The target is 5' nucleotidase, deoxy (pyrimidine), cytosolic type C protein (NT5C) from Thermotogota.

Target sequence: MKVMIDVDDVLTNFNRAFLEIANRLFSTPIDVEITVWEFHKCVPGLDLEKEMKVWEEIENTEDFYEKLPLYASQEDIQILKDVVNKKLAEVYLITARFPVKGKSVEEQTKNWVKKHIGLDLPVIVTSSKGKKCQKLGISIALDDAPHHIKDLIDHGIPTVVMDWPYNRYLNGLPRVRSLKEFLEKYLFSG

Starting minibinder sequence: SKLSKKERYQLAYAAFREMVKDDDYDDDDDDGDDLELEALEAKVKKAMRHLSRGQHARIIAILQM

Modelled complex:
């Protein structure tokens, strides 16, 4: 079976990296519950203009994606490696990351995954996750982003929500709190 | 203000098209200028499902001009 796994805020901790940059530039808090998709609506002291400056800082940081902190636990990583090495599923990393200074999004993502997870997985960069997953024959997807989850569902892709406060308004979808929970529930037969 | 609501949505859709021009995005209606505001709003909202978080913020900024 073929499986889509999102990269940011499933494997990497992009949310933490964003908040740390905002803190460095504007002294906004880091220990913030991210309750909505738009950072400026939930980070105290961060208006839209400041949020845009954080995104500009990210765009101008050479190889930014390669430097992201790990979100996945060591247990998550070990189970993912077992799934791949035992050929229990074909795992595709599919991301809508925008370009930043330096290497391509694909290369930075592959380098990060090799460094932190120890795997060489297919990385697909696309704004059209639903359409790409249909073309690849993806059986099930894991994603945190509400808009991408809606796109995947609209294209008939069974989709599991990686739990974050900003996606808890989504009802009627399966939800997991970790990569381990996803892998055990959907890739092991009981 | 300088721009009407319709003009802001036209700019937002144009910005979206530029963001995805090198992608296989295929919900292309080159003639968005002829759409009524309600249809254009729906088109922009659908398009935003394809954006990264930073691109989303850029579109919000355009819509608030």
């Amino acid at each position: 079976m073929k499986v889509m796994i999102d990269v940011d805020d499933v494997l990497t901790n992009f949310n933490r990296a964003f908040l740390e940059i905002a803190n460095r530039l504007f002294s906004t808090p880091i220990d913030v519950e991210i309750t909505v998709w738009e950072f400026h609506k939930c980070v105290p002291g961060l208006d839209l203009e400041k949020e845009m400056k954080v995104w500009e800082e990210i765009e101008n940081t050479e190889d930014f994606y390669e430097k992201l902190p790990l979100y996945a636990s060591q247990e998550d990583i070990q189970i993912l490696k077992d799934v791949v090495n035992k050929k229990l599923a074909e795992v595709y990393l599919i991301t809508a990351r925008f370009p930043v200074k330096g290497k391509s999004v694909e290369e930075q993502t592959k380098n990060w995954v090799k460094k932190h997870i120890g795997l060489d997985l297919p990385v697909i960069v696309t704004s059209s996750k639903g359409k790409k997953c249909q073309k690849l024959g993806i059986s099930i997807a894991l994603d945190d982003a509400p808009h991408h989850i809606k796109d995947l569902i609209d294209h008939g892709i069974p989709t599991v929500v990686m739990d974050w406060p900003y996606n808890r308004y989504l009802n009627g979808l399966p939800r997991v709190r970790s990569l381990k929970e996803f892998l055990e529930k959907y890739l092991f037969s009981g | 203000s300088k721009l009407s609501k319709k003009e802001r949505y036209q700019l937002a859709y144009a910005a979206f098209r530029e963001m995805v021009k090198d992608d296989d995005y295929d919900d292309d209606d080159d003639d968005g200028d002829d759409l009524e505001l309600e249809a254009l709003e729906a088109k922009v909202k659908k398009a935003m499902r394809h954006l990264s978080r930073g691109q989303h913020a850029r579109i919000i900024a355009i819509l608030q001009m």

The structures and binding effects described here all come from computational prediction, and none has been measured.

## Candidate 1: positions 49 and 53

The binder receives two substitutions, R to E at position 49 and R to Y at position 53. The predicted effect is strongly negative.

In the starting design, R49 in helix 2 lies against target H147 and K150 and forms a salt bridge with D154. Binder R53, in helix 3, nestles among target W37, F39 and W55 while hydrogen bonding to N15 and the backbone of W37. Glutamate could be repelled by D154, and tyrosine gives up the positive charge that aromatic rings attract. The candidate cannot be placed reliably on the target, however, so both explanations are inferences. The starting design remains the current lead.

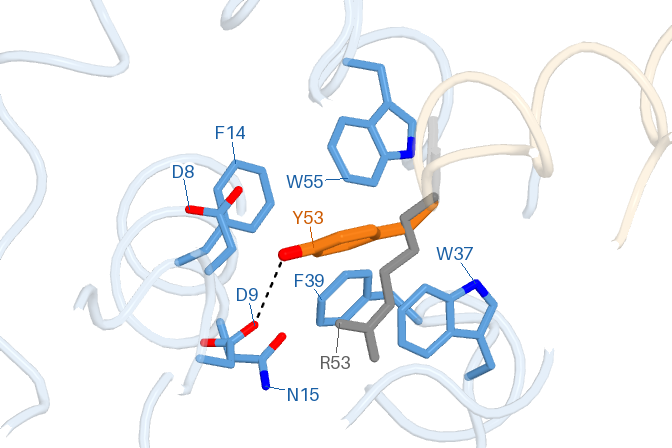
R to Y at binder position 53, with the old side chain in gray, the new one in orange, and target residues including N15, W37, F39 and W55 in blue. Only one of the repeated predictions is pictured each time, with dashes for its possible hydrogen bonds; the text follows the consensus of the predictions, so the two can differ.

## Candidate 2: position 53

On its own, R to S at position 53 is expected to reduce affinity sharply. No dependable bound structure emerges. Serine is probably too short to reach the target's aromatic rings and hydrogen-bonding groups as arginine does. Replacing R53 alone is thus enough for a large predicted loss, and the substitution is dropped.

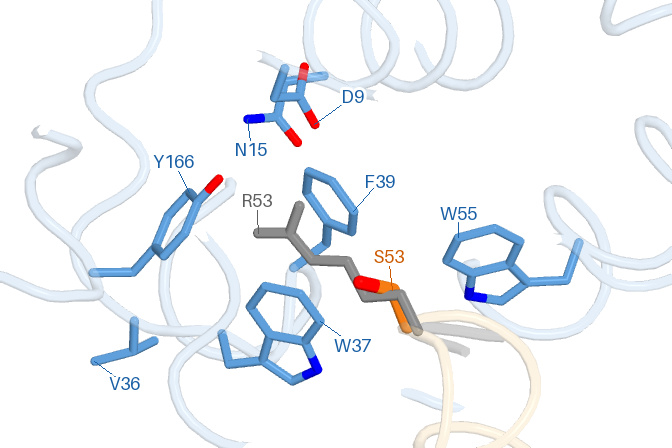
R to S at binder position 53, with target N15, W37, F39 and W55.

## Candidate 3: positions 49 and 53

Combining R to S at position 49 with R to L at position 53 has a large negative predicted effect. The binder's placement is again uncertain. Leucine might seem suited to an aromatic pocket, but its side chain offers neither charge nor hydrogen bonds, while serine cannot keep the salt bridge to target D154. Their separate costs are unknown, and the current lead stands.

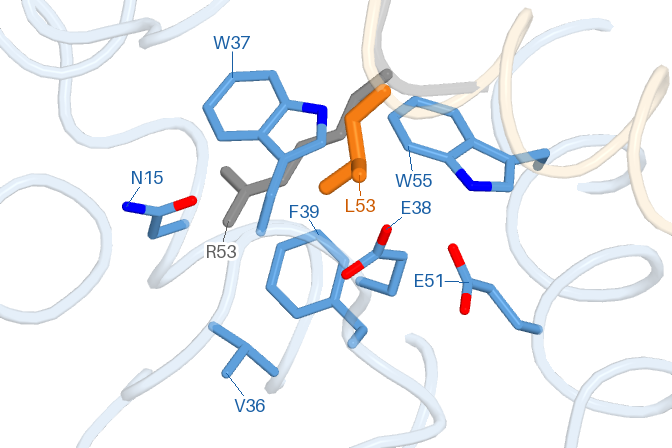
R to L at binder position 53, shown with target N15, W37, F39 and W55.

## Candidate 4: positions 49 and 53

This candidate carries R to Y at position 49 and R to W at position 53. The pair is expected to reduce affinity, though less severely than the preceding substitutions.

Binder Y49 still rests against target H147 and K150, but the salt bridge to D154 is gone. Binder W53 keeps the aromatic contacts and the bond to the target's W37 backbone, and also reaches I34 and Y166. It touches target N15 without hydrogen bonding to it, and binder H56 loses contact with target H147. Tryptophan's broad ring and NH group may partly mimic arginine, but apparently the added contact does not cover the losses. Both arginines stay.

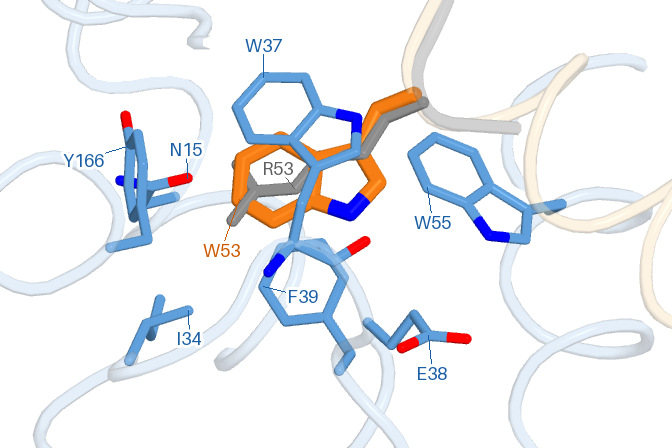
R to W at binder position 53, with target N15, I34, W37, F39, W55 and Y166.

## Candidate 5: positions 53 and 64

With R to T at position 53 and Q to K at position 64, the predicted effect is strongly negative. Binder Q64, late in helix 3, only grazes target L48 in the current lead, and the new complex is too uncertain to interpret. Given the serine result, the short side chain at 53 is the likelier cause, although lysine is not tested separately. Neither substitution is kept.

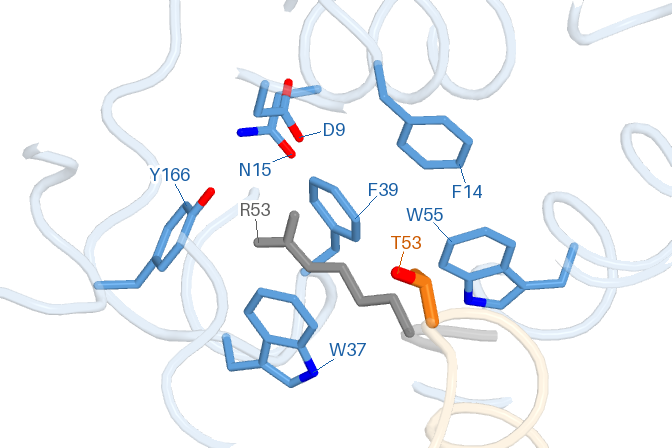
R to T at binder position 53, alongside target N15, W37, F39 and W55.

## Candidate 6: positions 23 and 48

The substitutions are D to E at position 23 and M to Q at position 48. Together they are expected to enhance affinity.

In a binder loop, D23 hydrogen bonds to target T126 and S127. The longer E23 instead forms a salt bridge with target K132, while neighboring binder D22 takes over the bonds to T126 and S127. The loop therefore gains a charge pair while keeping its former partners. In helix 2, Q48 only brushes target H147, as methionine does. The loop seems the likelier source of the gain, but the substitutions are not separated. This candidate becomes the current lead.

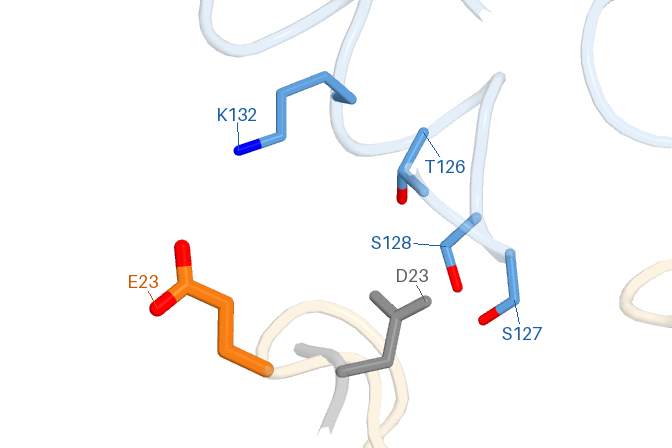
D to E at binder position 23, with target T126, S127, S128 and K132.

## Candidate 7: position 26

Changing D to E at position 26 leaves predicted affinity essentially unchanged. Although this loop residue pairs with target K131 in the starting design, it has no lasting contact in the current lead. Glutamate keeps the charge and adds reach, yet here it only skims K131. It is not carried forward.

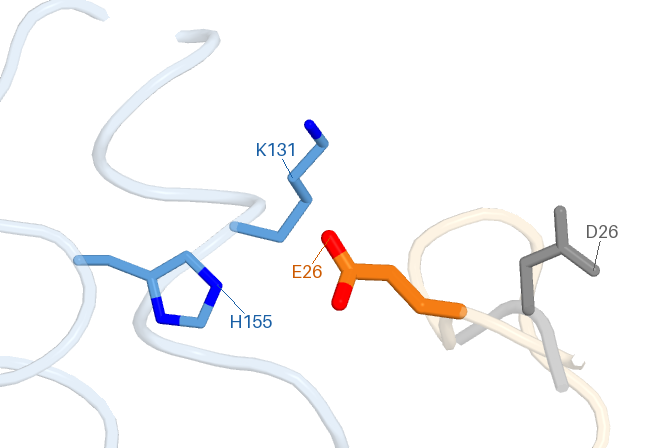
D to E at binder position 26, with target K131 and H155.

## Candidate 8: positions 20 and 53

Pairing V to Y at position 20 with R to Q at position 53 is expected to reduce affinity greatly. Binder V20, in helix 1, sits against target S127, but the substituted binder has no trustworthy bound arrangement to compare. Glutamine can donate hydrogen bonds but lacks arginine's reach and charge, which may explain the loss. The bulkier tyrosine could also contribute. The current lead is retained.

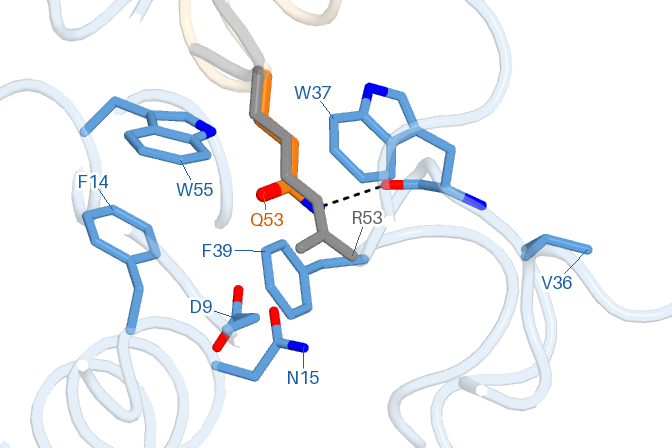
R to Q at binder position 53, with target N15, W37, F39 and W55.

## Candidate 9: position 10

For Q to L at position 10, the predicted effect is neutral. Neither side chain at this helix 1 position engages the target consistently, so the added hydrophobicity presumably finds no partner there. The hydrogen bond from binder D22 to target T126 disappears without evident cost. Q10 stays.

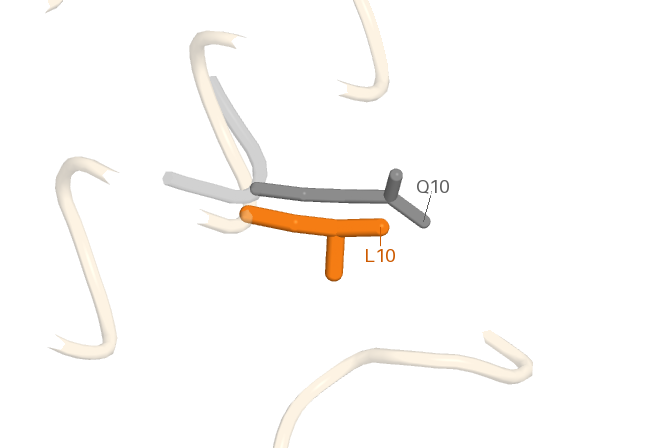
Q to L at binder position 10, with no target residue near enough to be drawn.

## Candidate 10: position 61

Affinity is expected to stay about the same with A to S at position 61. Both small side chains lean from helix 3 onto target L48, and the serine hydroxyl gains no hydrogen bond to the target. The current lead keeps alanine.

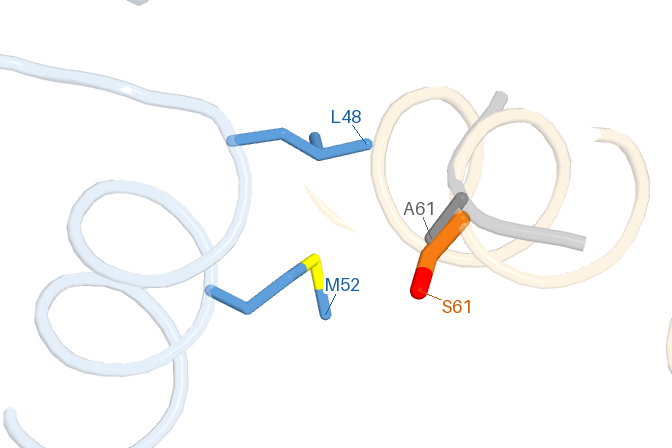
A to S at binder position 61, with target L48 and M52.

## Candidate 11: position 56

The substitution is H to W at position 56, and its predicted effect is positive.

Binder H56, in helix 3, contacts target W37 and E38 and hydrogen bonds to E38. Tryptophan, which also has a ring NH, preserves the E38 interactions but not the W37 contact. Elsewhere, binder E23 and Q48 settle against target S127 and H147 respectively, while binder D22 loses its bonds to target T126 and S127. The larger ring may seat the binder a little differently, but the contacts do not clearly explain the gain. The W56 design becomes the current lead.

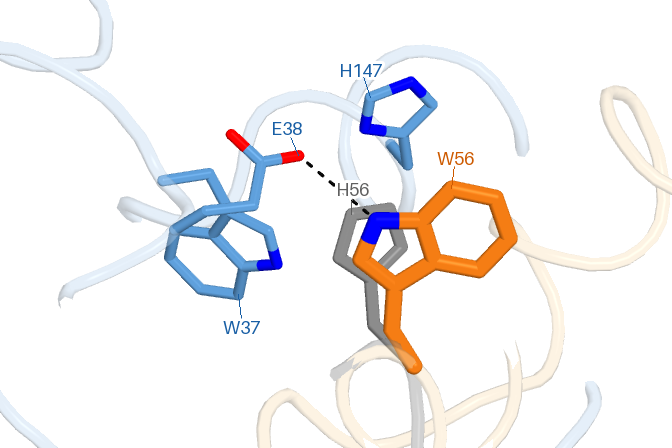
H to W at binder position 56, with target W37, E38 and H147.

## Candidate 12: positions 56 and 57

Here W to R at position 56 accompanies A to M at position 57. A large reduction in affinity is expected.

Locally the changes look attractive: R56 forms a salt bridge with target E38, and M57 presses against target E38, H40, E51 and W55, whereas alanine makes only glancing contacts. However, binder Q48 and R49 lose their packing against target H147 and D151 respectively, and the backbone of binder L51 loses its hydrogen bond to target H148. The new helix 3 contacts may come at the expense of the neighboring segment's fit. Both substitutions are discarded.

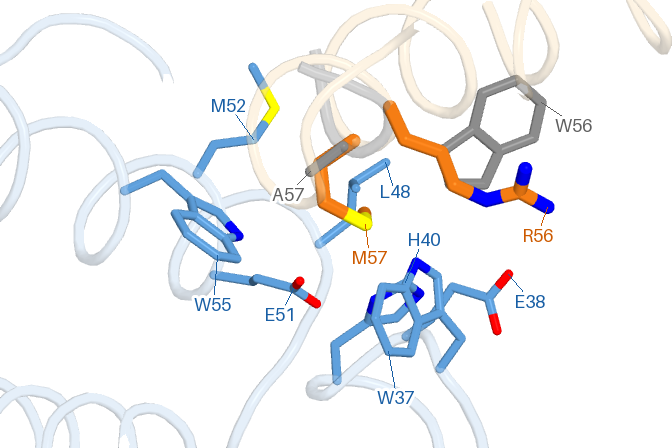
A to M at binder position 57 and W to R at position 56, with target W37, E38, H40, E51 and W55.

## Candidate 13: positions 48 and 56

The predicted effect of Q to M at position 48 with W to R at position 56 is strongly negative.

Restoring methionine removes Q48's hydrogen bond to target H147, and R56 lies against target W37 and H147 instead of bonding to E38. Binder D22 regains its bonds to target T126 and S127 as binder E23 leaves S127. Once more, binder R49 loses target D151 and binder L51 loses its bond to target H148. These shared losses implicate R56, though it is never tested alone. The current lead is unchanged.

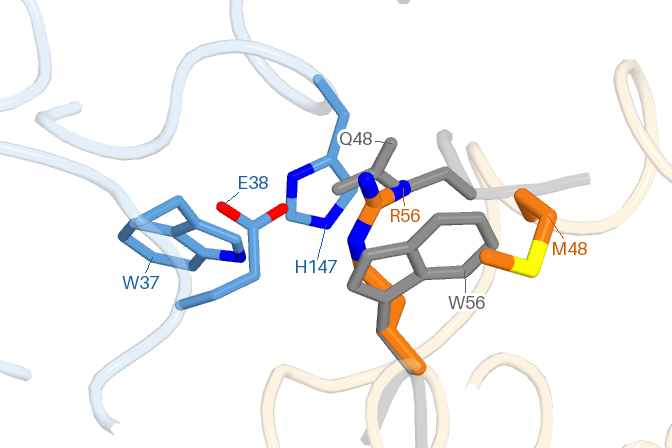
W to R at binder position 56 and Q to M at position 48, with target W37, E38 and H147.

## Candidate 14: positions 26 and 29

Two loop substitutions, D to E at position 26 and D to G at position 29, are together expected to enhance affinity.

In the current lead, D26 again forms a salt bridge with target K131. E26 keeps it and adds a hydrogen bond to target H155. Binder V20 and D22 return to target S127, while binder E23 moves off it. Position 29 has no persistent target contact before or after. Because E26 alone is neutral in candidate 7, any benefit from it probably depends on context, perhaps glycine's flexibility or the presence of W56. Both substitutions enter the current lead.

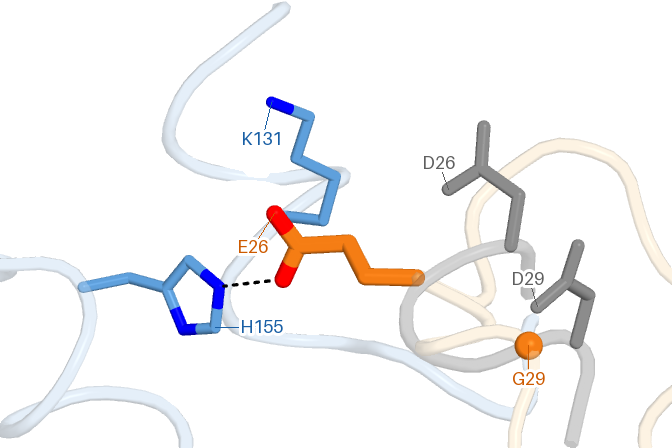
D to E at binder position 26 and D to G at position 29, with target K131 and H155.

## Candidate 15: position 58

Substituting R to L at position 58 has a large negative predicted effect.

Binder R58, in helix 3, makes only light contact with target M52 and E59. Leucine fits against M52, and binder A61 and D22 gain contacts with target L48 and T126 respectively. Meanwhile, binder V20 loses target S127, D24 its hydrogen bond to target T126, and E26 its packing against target K131. Arginine may supply a longer-range attraction to target E59, but the contacts do not account for so large a loss. R58 stays.

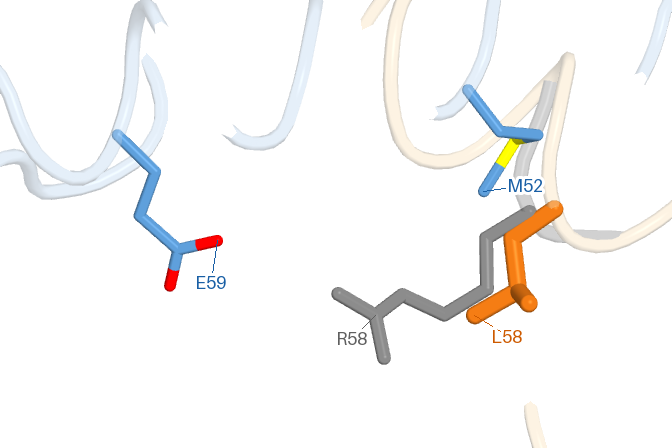
R to L at binder position 58, with target M52 and E59.

## The resulting design

Candidate 14 is the best design overall, with a strongly positive predicted effect relative to the start. It carries D to E at positions 23 and 26, D to G at position 29, M to Q at position 48 and H to W at position 56.

Final sequence: SKLSKKERYQLAYAAFREMVKDEDYEDDGDDGDDLELEALEAKVKKAQRHLSRGQWARIIAILQM

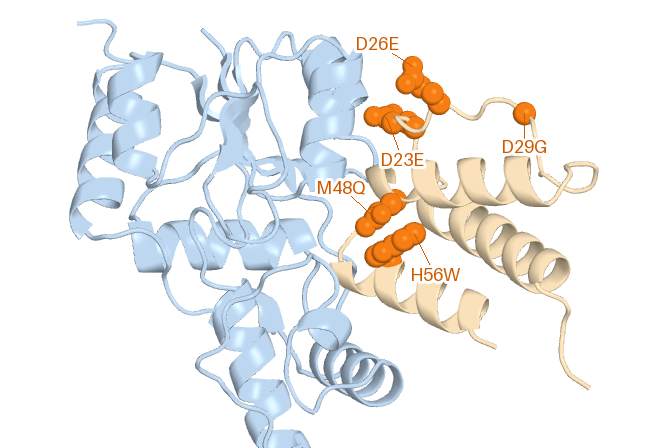
The whole final complex, with the target in pale blue, the binder in pale orange and side chains that differ from the start as orange spheres.

## What this target wants

The predictions most consistently favor arginine at binder position 53, where a long, positively charged side chain meets target W37, F39 and W55 and bonds to N15 and the W37 backbone. At position 56 they prefer tryptophan, hydrogen bonded to target E38. Nearby, the favored design uses polar Q48 to engage target H147, positive R49 to pair with target D154, and the L51 backbone to bond to target H148.

The predictions also favor an acidic binder loop facing the target's lysines, with glycine at position 29. Binder E23 pairs with target K132, D24 with target K132 and K135, and E26 with target K131. Binder V20, D22 and H50 gather around target S127.

They argue against replacing R53, against leucine at 58, and probably against arginine at 56. R49 seems worth keeping, though it is only ever changed together with R53, and the substitutions tried at 10 and 61 offer no predicted gain. Extra local packing is a poor guide to predicted affinity when established polar contacts are lost along with it.